The binder covers a stretch of strands and loops on a PqqD family protein from Sphingomonas, along with part of the neighbouring helical surface. Much of this patch is nonpolar, with exposed backbone and some acidic side chains. The binder is a nanobody of 119 residues, numbered sequentially rather than by an antibody scheme.

Target sequence: MSADNPTFVRARDLLEAELGDELVALDARDGLCFGFNDVATAIWRQLATPTALSDLVDHLVADYDVTPTQCREDVSAALEIMAEHRLIRTI

Starting nanobody: EVQLVESGGGLVQPGGSLRLSCAASGRTDSISRIGWFRQAPGQEREFVALIRVIDDRTDYSDSAKGRFTISRDNAKNTVYLQMNSLKPEDTGVYFCAAAFPGPVRRFYWGQGTQVTVSS

Computed backbone of the complex, before any changes:
Amino acid sequence: MSADNPTFVRARDLLEAELGDELVALDARDGLCFGFNDVATAIWRQLATPTALSDLVDHLVADYDVTPTQCREDVSAALEIMAEHRLIRTI
Amino acid sequence: EVQLVESGGGLVQPGGSLRLSCAASGRTDSISRIGWFRQAPGQEREFVALIRVIDDRTDYSDSAKGRFTISRDNAKNTVYLQMNSLKPEDTGVYFCAAAFPGPVRRFYWGQGTQVTVSS
């Protein structure tokens, strides 16, 4: 597995509620609660199954008017925050 | 740091009304989302209502739509939840919650205020 195209998957089970254009997600065990904007929501939904970074980018580029390079940067930034909060892990 | 203090809970009959308040202090200028969650005994905490601070756009859970109204007094850093047509299933602890900007936003909680709707 190349470090340039890591595969991610969810690392927490969250209770989810959709609120307009964002997702609100709660870990009932420790009380952590997160709001995800539309991009972060799309990423989170894809990561219900193990998903490579390139596949995440391809999915989101199809849904948004951005270049693949800008999309990869935005996706990577959101993934970094999710990893910081241990919402996801690399496999 | 942000501090959130809820008030206005109490005992009310079915069909009645309550107005909850949430006073925010500390780093309030940076709050991007503020609103209300609730937790019934033995149940998971659930979303009720949320305001997007920049434009006052509101979002409600299905159970709150049509009965509850969230509003904000920017000058007082206070958020309100007007709860009308209350039902026994609305019973629970109501928590004020606030989040700062970002694509992944952590919510911070107050201590909660008890609402009891007795049949």

All structures and outcomes here come from a structural model, so they are plausible predictions that no experiment has checked. Each variant makes one or two swaps in the nanobody and is compared with the baseline, the best design up to that point.

## Positions 59 and 107

What happens with aspartate 59 to valine plus phenylalanine 107 to histidine? Asp59, in CDR2, rests on target Leu19. Phe107, in CDR3, lies against target Cys33 and Phe34 and shares a backbone hydrogen bond with Cys33.

Computed binding goes down sharply. The model cannot place the variant reliably, and either swap could be responsible.

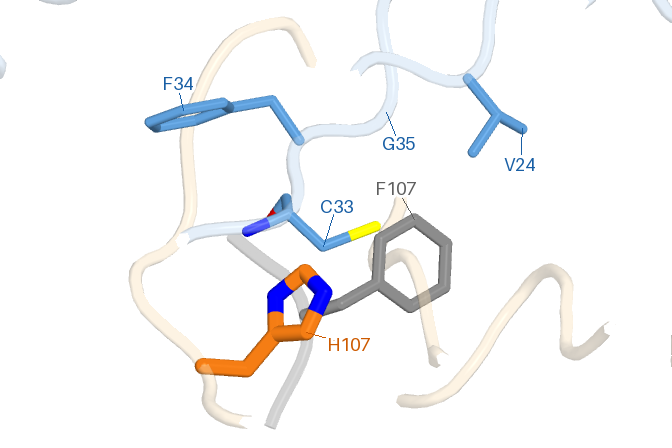
Phenylalanine 107 to histidine near target Val24, Cys33, Phe34 and Gly35, with the old side chain gray, the new one orange and target residues blue. These views use one predicted model apiece and draw its polar contacts as dashes; the description keeps to bonds found in a majority of the models.

## Isoleucine at 107

Can phenylalanine 107 to isoleucine, alone, maintain the packing on target Cys33 and Phe34?

Computed binding goes far down, and no dependable pose emerges. Isoleucine is also hydrophobic, so shape probably matters: a branched chain cannot reproduce the flat ring.

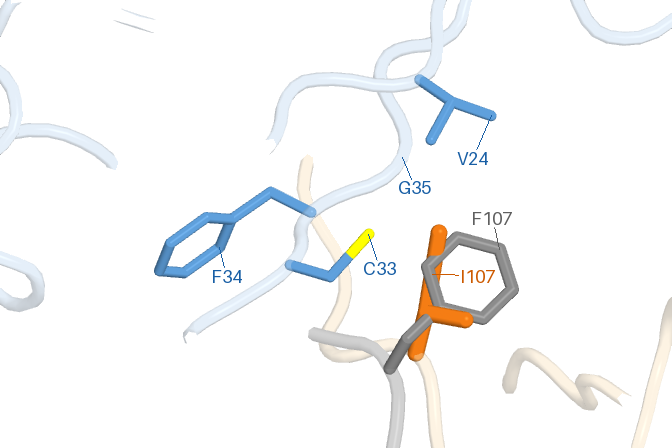
Phenylalanine 107 to isoleucine near target Val24, Cys33, Phe34 and Gly35.

## Positions 54 and 58

What about isoleucine 54 to serine with threonine 58 to asparagine, at CDR2 positions that have no lasting contact with the target?

Computed binding goes up by a wide margin, and this variant becomes the baseline. Neither new residue makes steady contact, so the interface does not explain the gain, and neither swap can be credited alone.

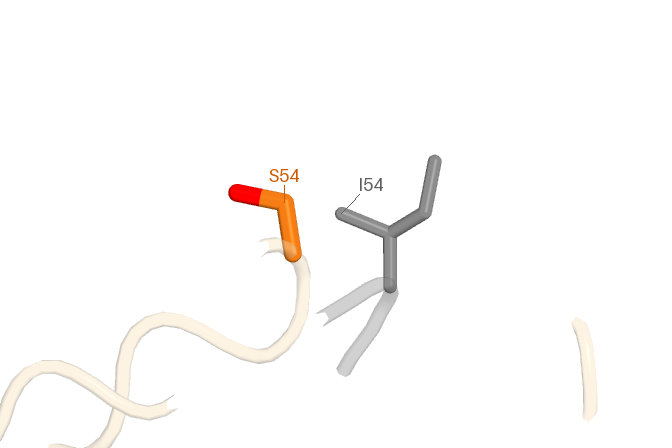
Isoleucine 54 to serine, with no target residue near enough to draw.

## Histidine at 33

How does arginine 33 to histidine fare, given that this CDR1 arginine forms a salt bridge with target Glu22?

Computed binding goes up, and the swap is carried forward. His33 hydrogen-bonds to Glu22. The compact ring may supply a polar partner with less flexibility to give up than arginine's long chain.

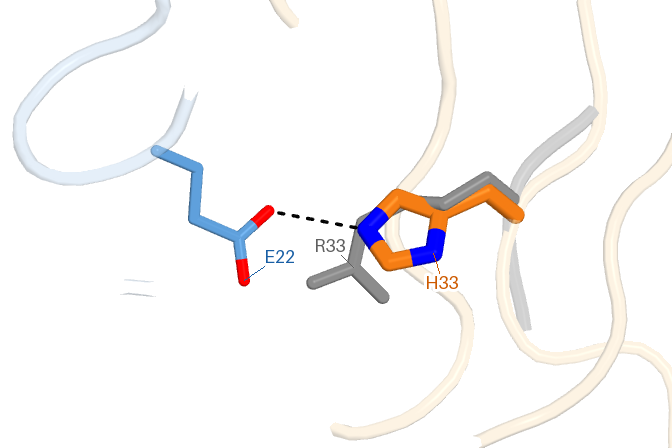
Arginine 33 to histidine beside target Glu22.

## Leucine at 59

Aspartate 59 to leucine puts a nonpolar chain where the aspartate meets target Leu19. What follows?

Computed binding goes down steeply. Leu59 touches target Ala17, Glu18 and Leu19, but three framework contacts disappear: Phe37 with target Val24, Glu44 with target Leu15, and Phe47 with target Leu19. The local gain seems to unseat the wider surface.

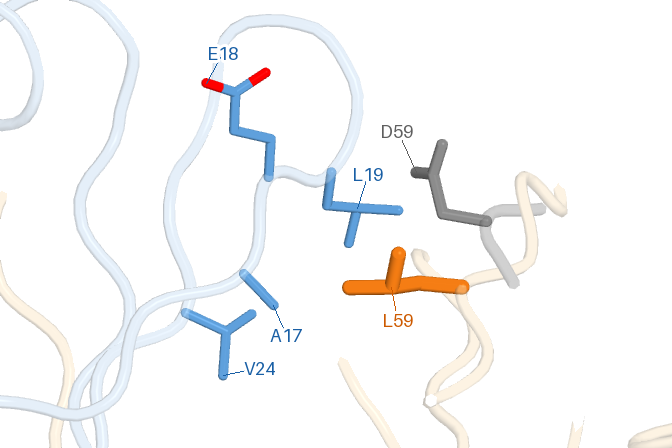
Aspartate 59 to leucine near target Ala17, Glu18, Leu19 and Val24.

## Positions 57 and 105

What comes of arginine 57 to leucine with arginine 105 to aspartate? Arg57 grazes target Leu19 and Gly20, while Arg105 makes a backbone hydrogen bond with target Gly35.

The pair sends computed binding far down and leaves the pose uncertain. Asp105 may be repelled by target Glu22, which Arg105 pairs with in the starting design, though the swap at 57 could also contribute.

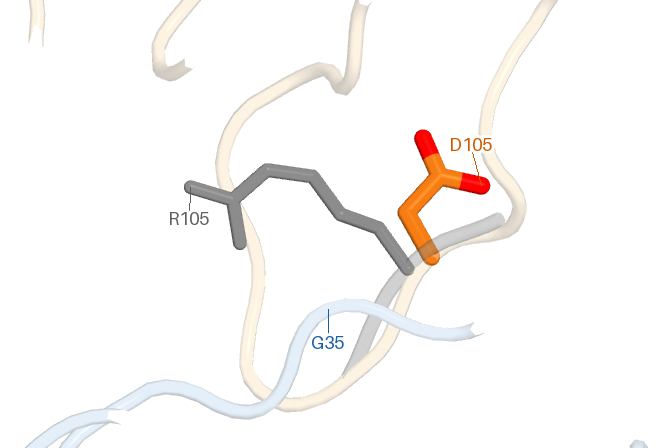
Arginine 105 to aspartate beside target Gly35.

## Positions 57 and 107

How does the design respond to arginine 57 to glutamine plus phenylalanine 107 to leucine? The arginine brushes target Leu19 and Gly20, and the ring covers target Cys33 and Phe34.

Again computed binding goes down heavily, with no trustworthy placement. This fits a need for the ring at 107, without separating the two swaps.

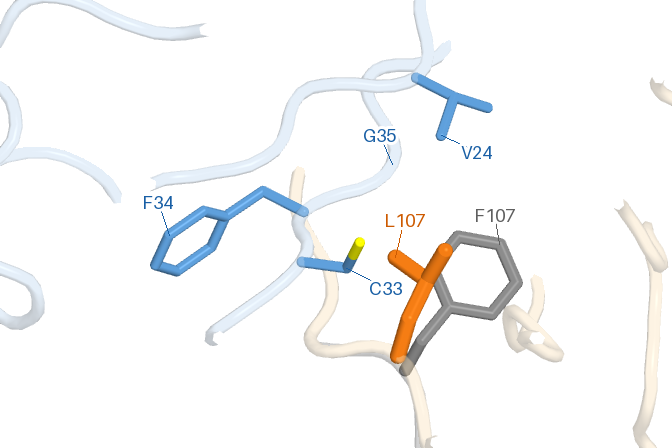
Phenylalanine 107 to leucine near target Val24, Cys33, Phe34 and Gly35.

## Positions 33 and 106

What if histidine 33 to asparagine accompanies arginine 106 to serine? His33 hydrogen-bonds to target Glu22, and Arg106 lightly touches target Leu32, Cys33 and Phe34.

Computed binding goes a long way down. Asn33 only skims target Leu19 and Glu22, and Ser106 only skims target Cys33, Phe34 and His85. Binder Arg52 gains a salt bridge with target Asp21, which apparently cannot offset the lost hydrogen bond or the smaller side chain at 106.

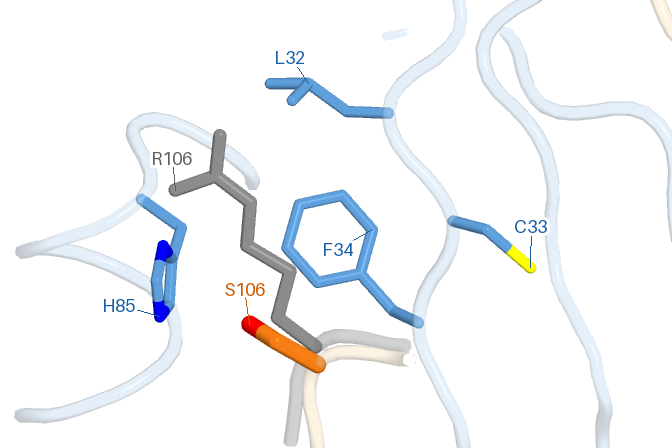
Arginine 106 to serine near target Leu32, Cys33, Phe34 and His85.

## Lysine at 59, tryptophan at 107

Is there room for aspartate 59 to lysine, at target Leu19, together with phenylalanine 107 to tryptophan, at target Cys33 and Phe34?

Computed binding goes down markedly. Trp107 keeps the old contacts and adds target Val24, while Lys59 moves to target Glu18. Binder Glu44 and Phe47 lose target Leu15 and Leu19, as they do with Leu59, which suggests that position 59 contributes.

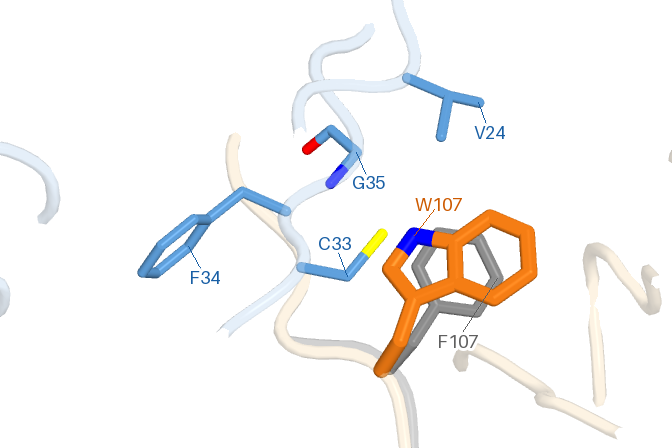
Phenylalanine 107 to tryptophan near target Val24, Cys33, Phe34 and Gly35.

## Serine at 104

Val104, in CDR3, nestles against target Phe36, Ile81 and Met82. What does valine 104 to serine do?

Computed binding goes down greatly, and the nanobody shifts. Ser104 merely grazes target Leu32, Cys33, Phe34 and His85. Binder Leu50, Arg52 and Arg57 gain packing, but framework Phe37 and Glu44 lose contacts. A small polar group probably cannot anchor the loop in valine's hydrophobic pocket.

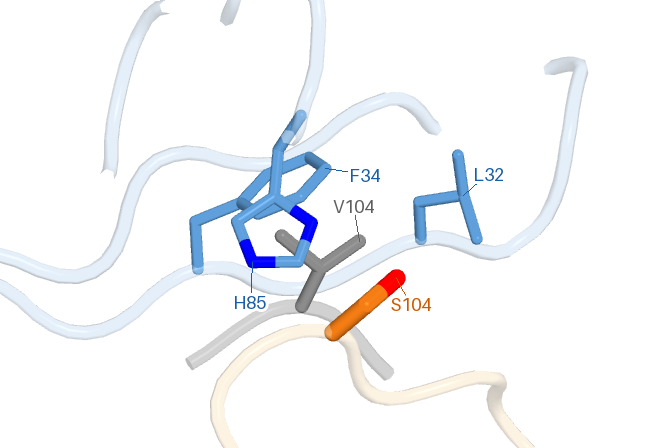
Valine 104 to serine near target Leu32, Phe34 and His85, with the old binder superimposed on the new pose.

## Positions 33 and 107

What results from histidine 33 to glutamine, at the hydrogen bond to target Glu22, with phenylalanine 107 to serine, over target Cys33 and Phe34?

The model finds no convincing pose, and computed binding goes far down. Serine offers almost none of the ring's surface, a plausible cause, although glutamine's share is unknown.

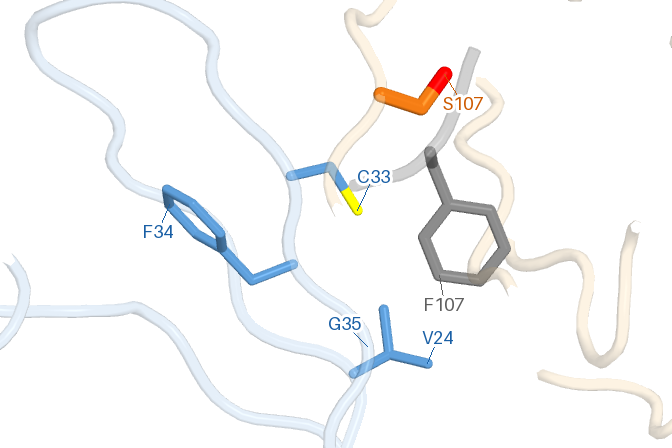
Phenylalanine 107 to serine near target Val24, Cys33, Phe34 and Gly35.

## Positions 50 and 57

How do leucine 50 to valine and arginine 57 to histidine work together? Leu50 leans on target Leu19, and Arg57 brushes target Leu19 and Gly20.

Computed binding goes down substantially. Both new residues keep the same partners, so the contacts leave this loss unexplained.

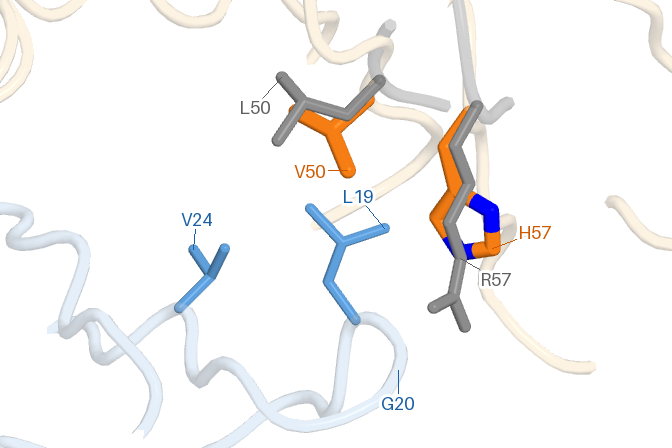
Arginine 57 to histidine and leucine 50 to valine near target Leu19, Gly20 and Val24.

## Positions 57 and 102

What is the effect of arginine 57 to glutamine plus glycine 102 to threonine? Arg57 sits at the edge of target Leu19 and Gly20, and Gly102 just reaches target Asn37.

Computed binding goes down sharply, without a reliable pose. Threonine may restrict a CDR3 bend that glycine allows, but losing Arg57 could matter as well.

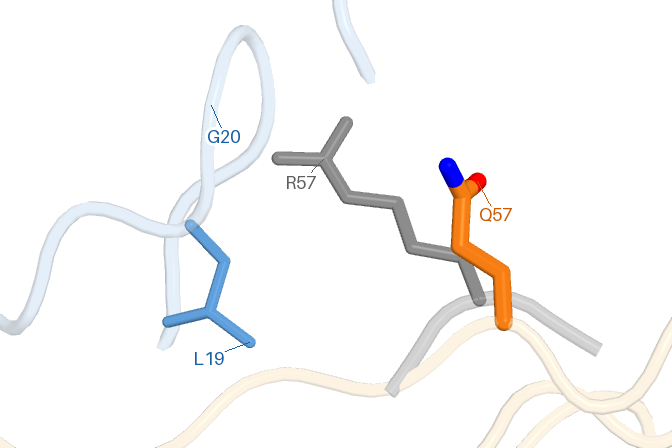
Arginine 57 to glutamine near target Leu19 and Gly20, with the variant superimposed on the earlier design's pose.

## Isoleucine at 107, revisited

Does phenylalanine 107 to isoleucine behave differently in the current baseline, where the ring still lies on target Cys33 and Phe34?

Once more computed binding goes far down and the placement is uncertain. The apparent preference for phenylalanine holds in both backgrounds.

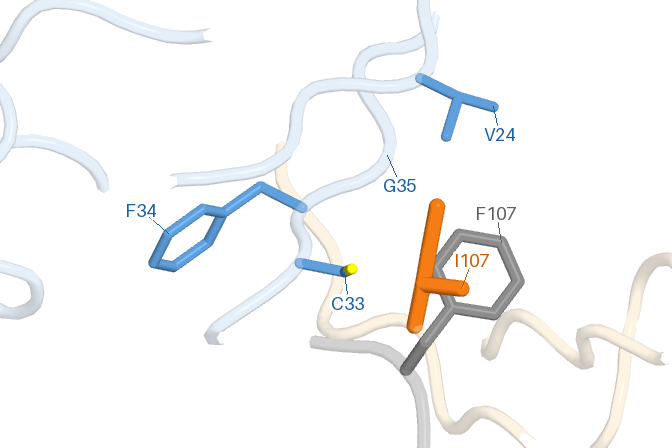
Phenylalanine 107 to isoleucine near target Val24, Cys33, Phe34 and Gly35.

## Positions 59 and 106

What about aspartate 59 to asparagine, at target Leu19, with arginine 106 to glutamate, where the arginine skims target Leu32, Cys33 and Phe34?

Computed binding goes down. Asn59 hydrogen-bonds to the backbone of target Glu18, and Glu106 meets target Phe34 and His85. Binder Glu44 and Phe47 again lose target Leu15 and Leu19, hinting that even a conservative swap at 59 disturbs the framework's fit.

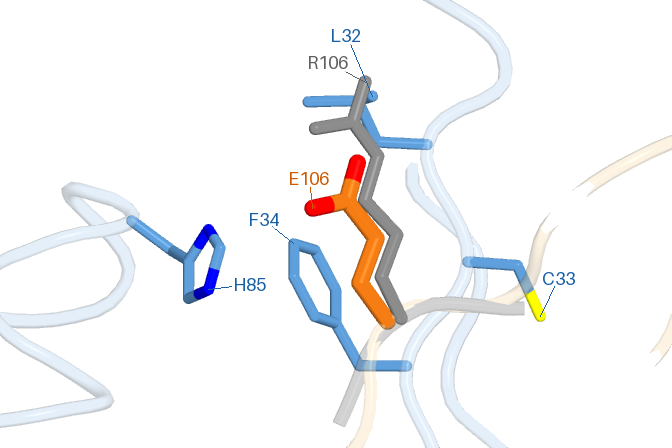
Arginine 106 to glutamate near target Leu32, Cys33, Phe34 and His85.

## Leucines at 58 and 106

How does asparagine 58 to leucine combine with arginine 106 to leucine? Asn58 has no steady partner, and Arg106 only brushes target Leu32, Cys33 and Phe34.

Computed binding goes up, and both swaps enter the baseline. Leu58 still has no steady contact, whereas Leu106 settles against target Leu32 and Phe34. That hydrophobic match is a likely reason, though neither swap is tested alone.

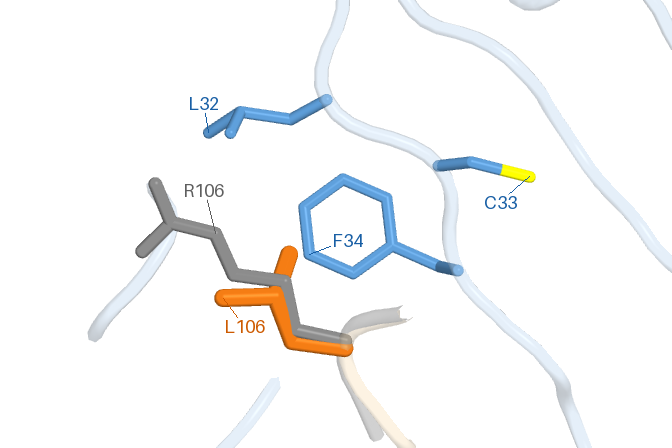
Arginine 106 to leucine near target Leu32, Cys33 and Phe34.

## Alanine at 104

What does valine 104 to alanine do in the pocket formed by target Phe36, Ile81 and Met82?

The swap takes computed binding down. Ala104 retains Phe36 and Ile81 but no longer reaches Met82. Together with the serine result, this suggests that the pocket needs both nonpolar character and enough bulk.

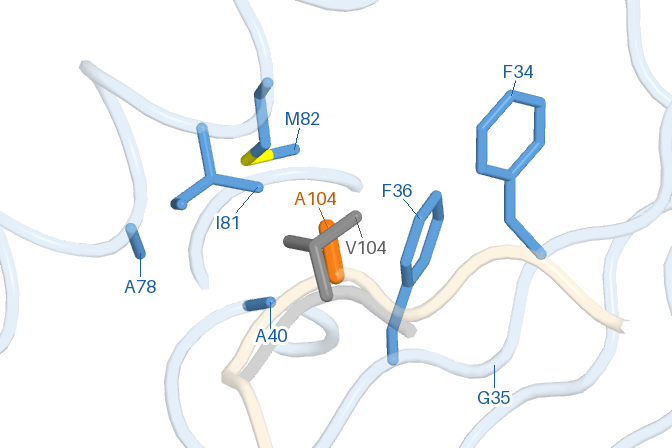
Valine 104 to alanine near target Phe36, Ala78, Ile81 and Met82.

## Positions 29 and 105

What follows from aspartate 29 to serine with arginine 105 to tyrosine? Asp29 has no lasting contact. In this baseline Arg105 forms a salt bridge with target Glu22, and packs on target Gly35 with a backbone hydrogen bond.

Computed binding goes down. Ser29 stays unengaged, while Tyr105 keeps the Gly35 contacts, adds target Phe36 and hydrogen-bonds to Glu22. Binder Arg52 also gains target Asp21, and Phe107 gains target Val24. Losing the charge pair at 105 may outweigh these additions, though Ser29 could play a part.

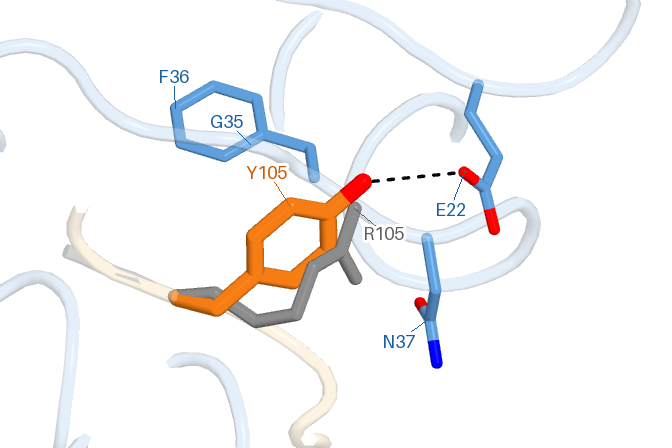
Arginine 105 to tyrosine near target Glu22, Gly35, Phe36 and Asn37.

## Positions 105 and 107

Can the interface take arginine 105 to tyrosine alongside phenylalanine 107 to tryptophan? Arg105 engages target Glu22 and Gly35, and Phe107 engages target Cys33 and Phe34.

Computed binding goes down steeply. Tyr105 holds Gly35 but loses Glu22, and Trp107 keeps its packing but loses the backbone hydrogen bond to Cys33. Binder Leu106 trades target Leu32 for His85, and Phe47 leaves target Ala17. Two bulky rings may distort the way CDR3 lies along the strand.

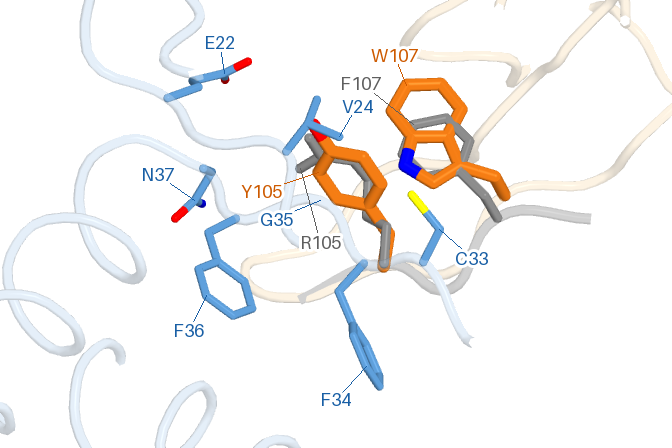
Arginine 105 to tyrosine and phenylalanine 107 to tryptophan near target Glu22, Cys33, Phe34 and Gly35.

## What this target wants

The best design carries arginine 33 to histidine, isoleucine 54 to serine, threonine 58 to leucine (by way of asparagine) and arginine 106 to leucine. Its computed binding is far above that of the start, and the model is confident of its interface.

Final nanobody: EVQLVESGGGLVQPGGSLRLSCAASGRTDSISHIGWFRQAPGQEREFVALIRVSDDRLDYSDSAKGRFTISRDNAKNTVYLQMNSLKPEDTGVYFCAAAFPGPVRLFYWGQGTQVTVSS

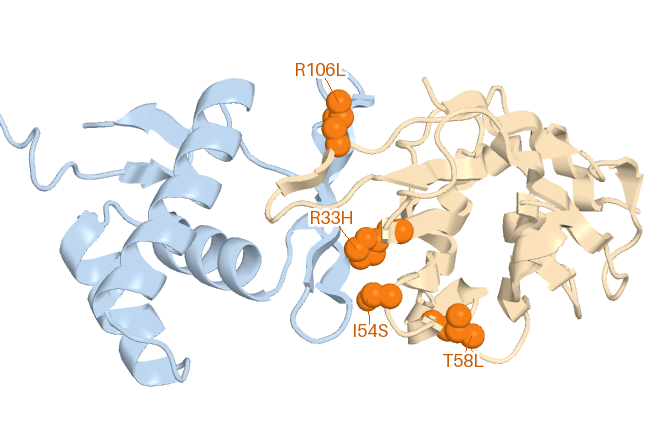
The whole final complex, with the target pale blue, the binder pale orange and side chains that differ from the start as orange spheres.

The predictions favor a CDR3 that runs along the target's strand, with binder Pro103, Arg105 and Phe107 making backbone hydrogen bonds to target Asn37, Gly35 and Cys33. Position 104 needs a nonpolar side chain that fills the pocket at target Phe36, Ile81 and Met82, as valine does. Leucine at 106 appears to suit target Leu32 and Phe34, and phenylalanine does best at 107.

Target Glu22 is best served in these models by a hydrogen bond from binder His33 and salt bridges from Arg52 and Arg105. The framework carries the rest: Phe37 on target Val24 and Cys33, Glu44 on target Leu15 and Ala28, Phe47 on target Ala17 and Leu19, and Trp109 on target Cys33. Binder Leu50 and Asp59 also cover Leu19. Positions 54 and 58 can change, though their benefit remains unexplained.

The predictions argue against shrinking Val104, replacing Phe107 or Asp59, and adding local contacts at the cost of framework packing. Removing the positive charge at 57 or 105 also looks unfavorable, although those swaps are only seen paired with others.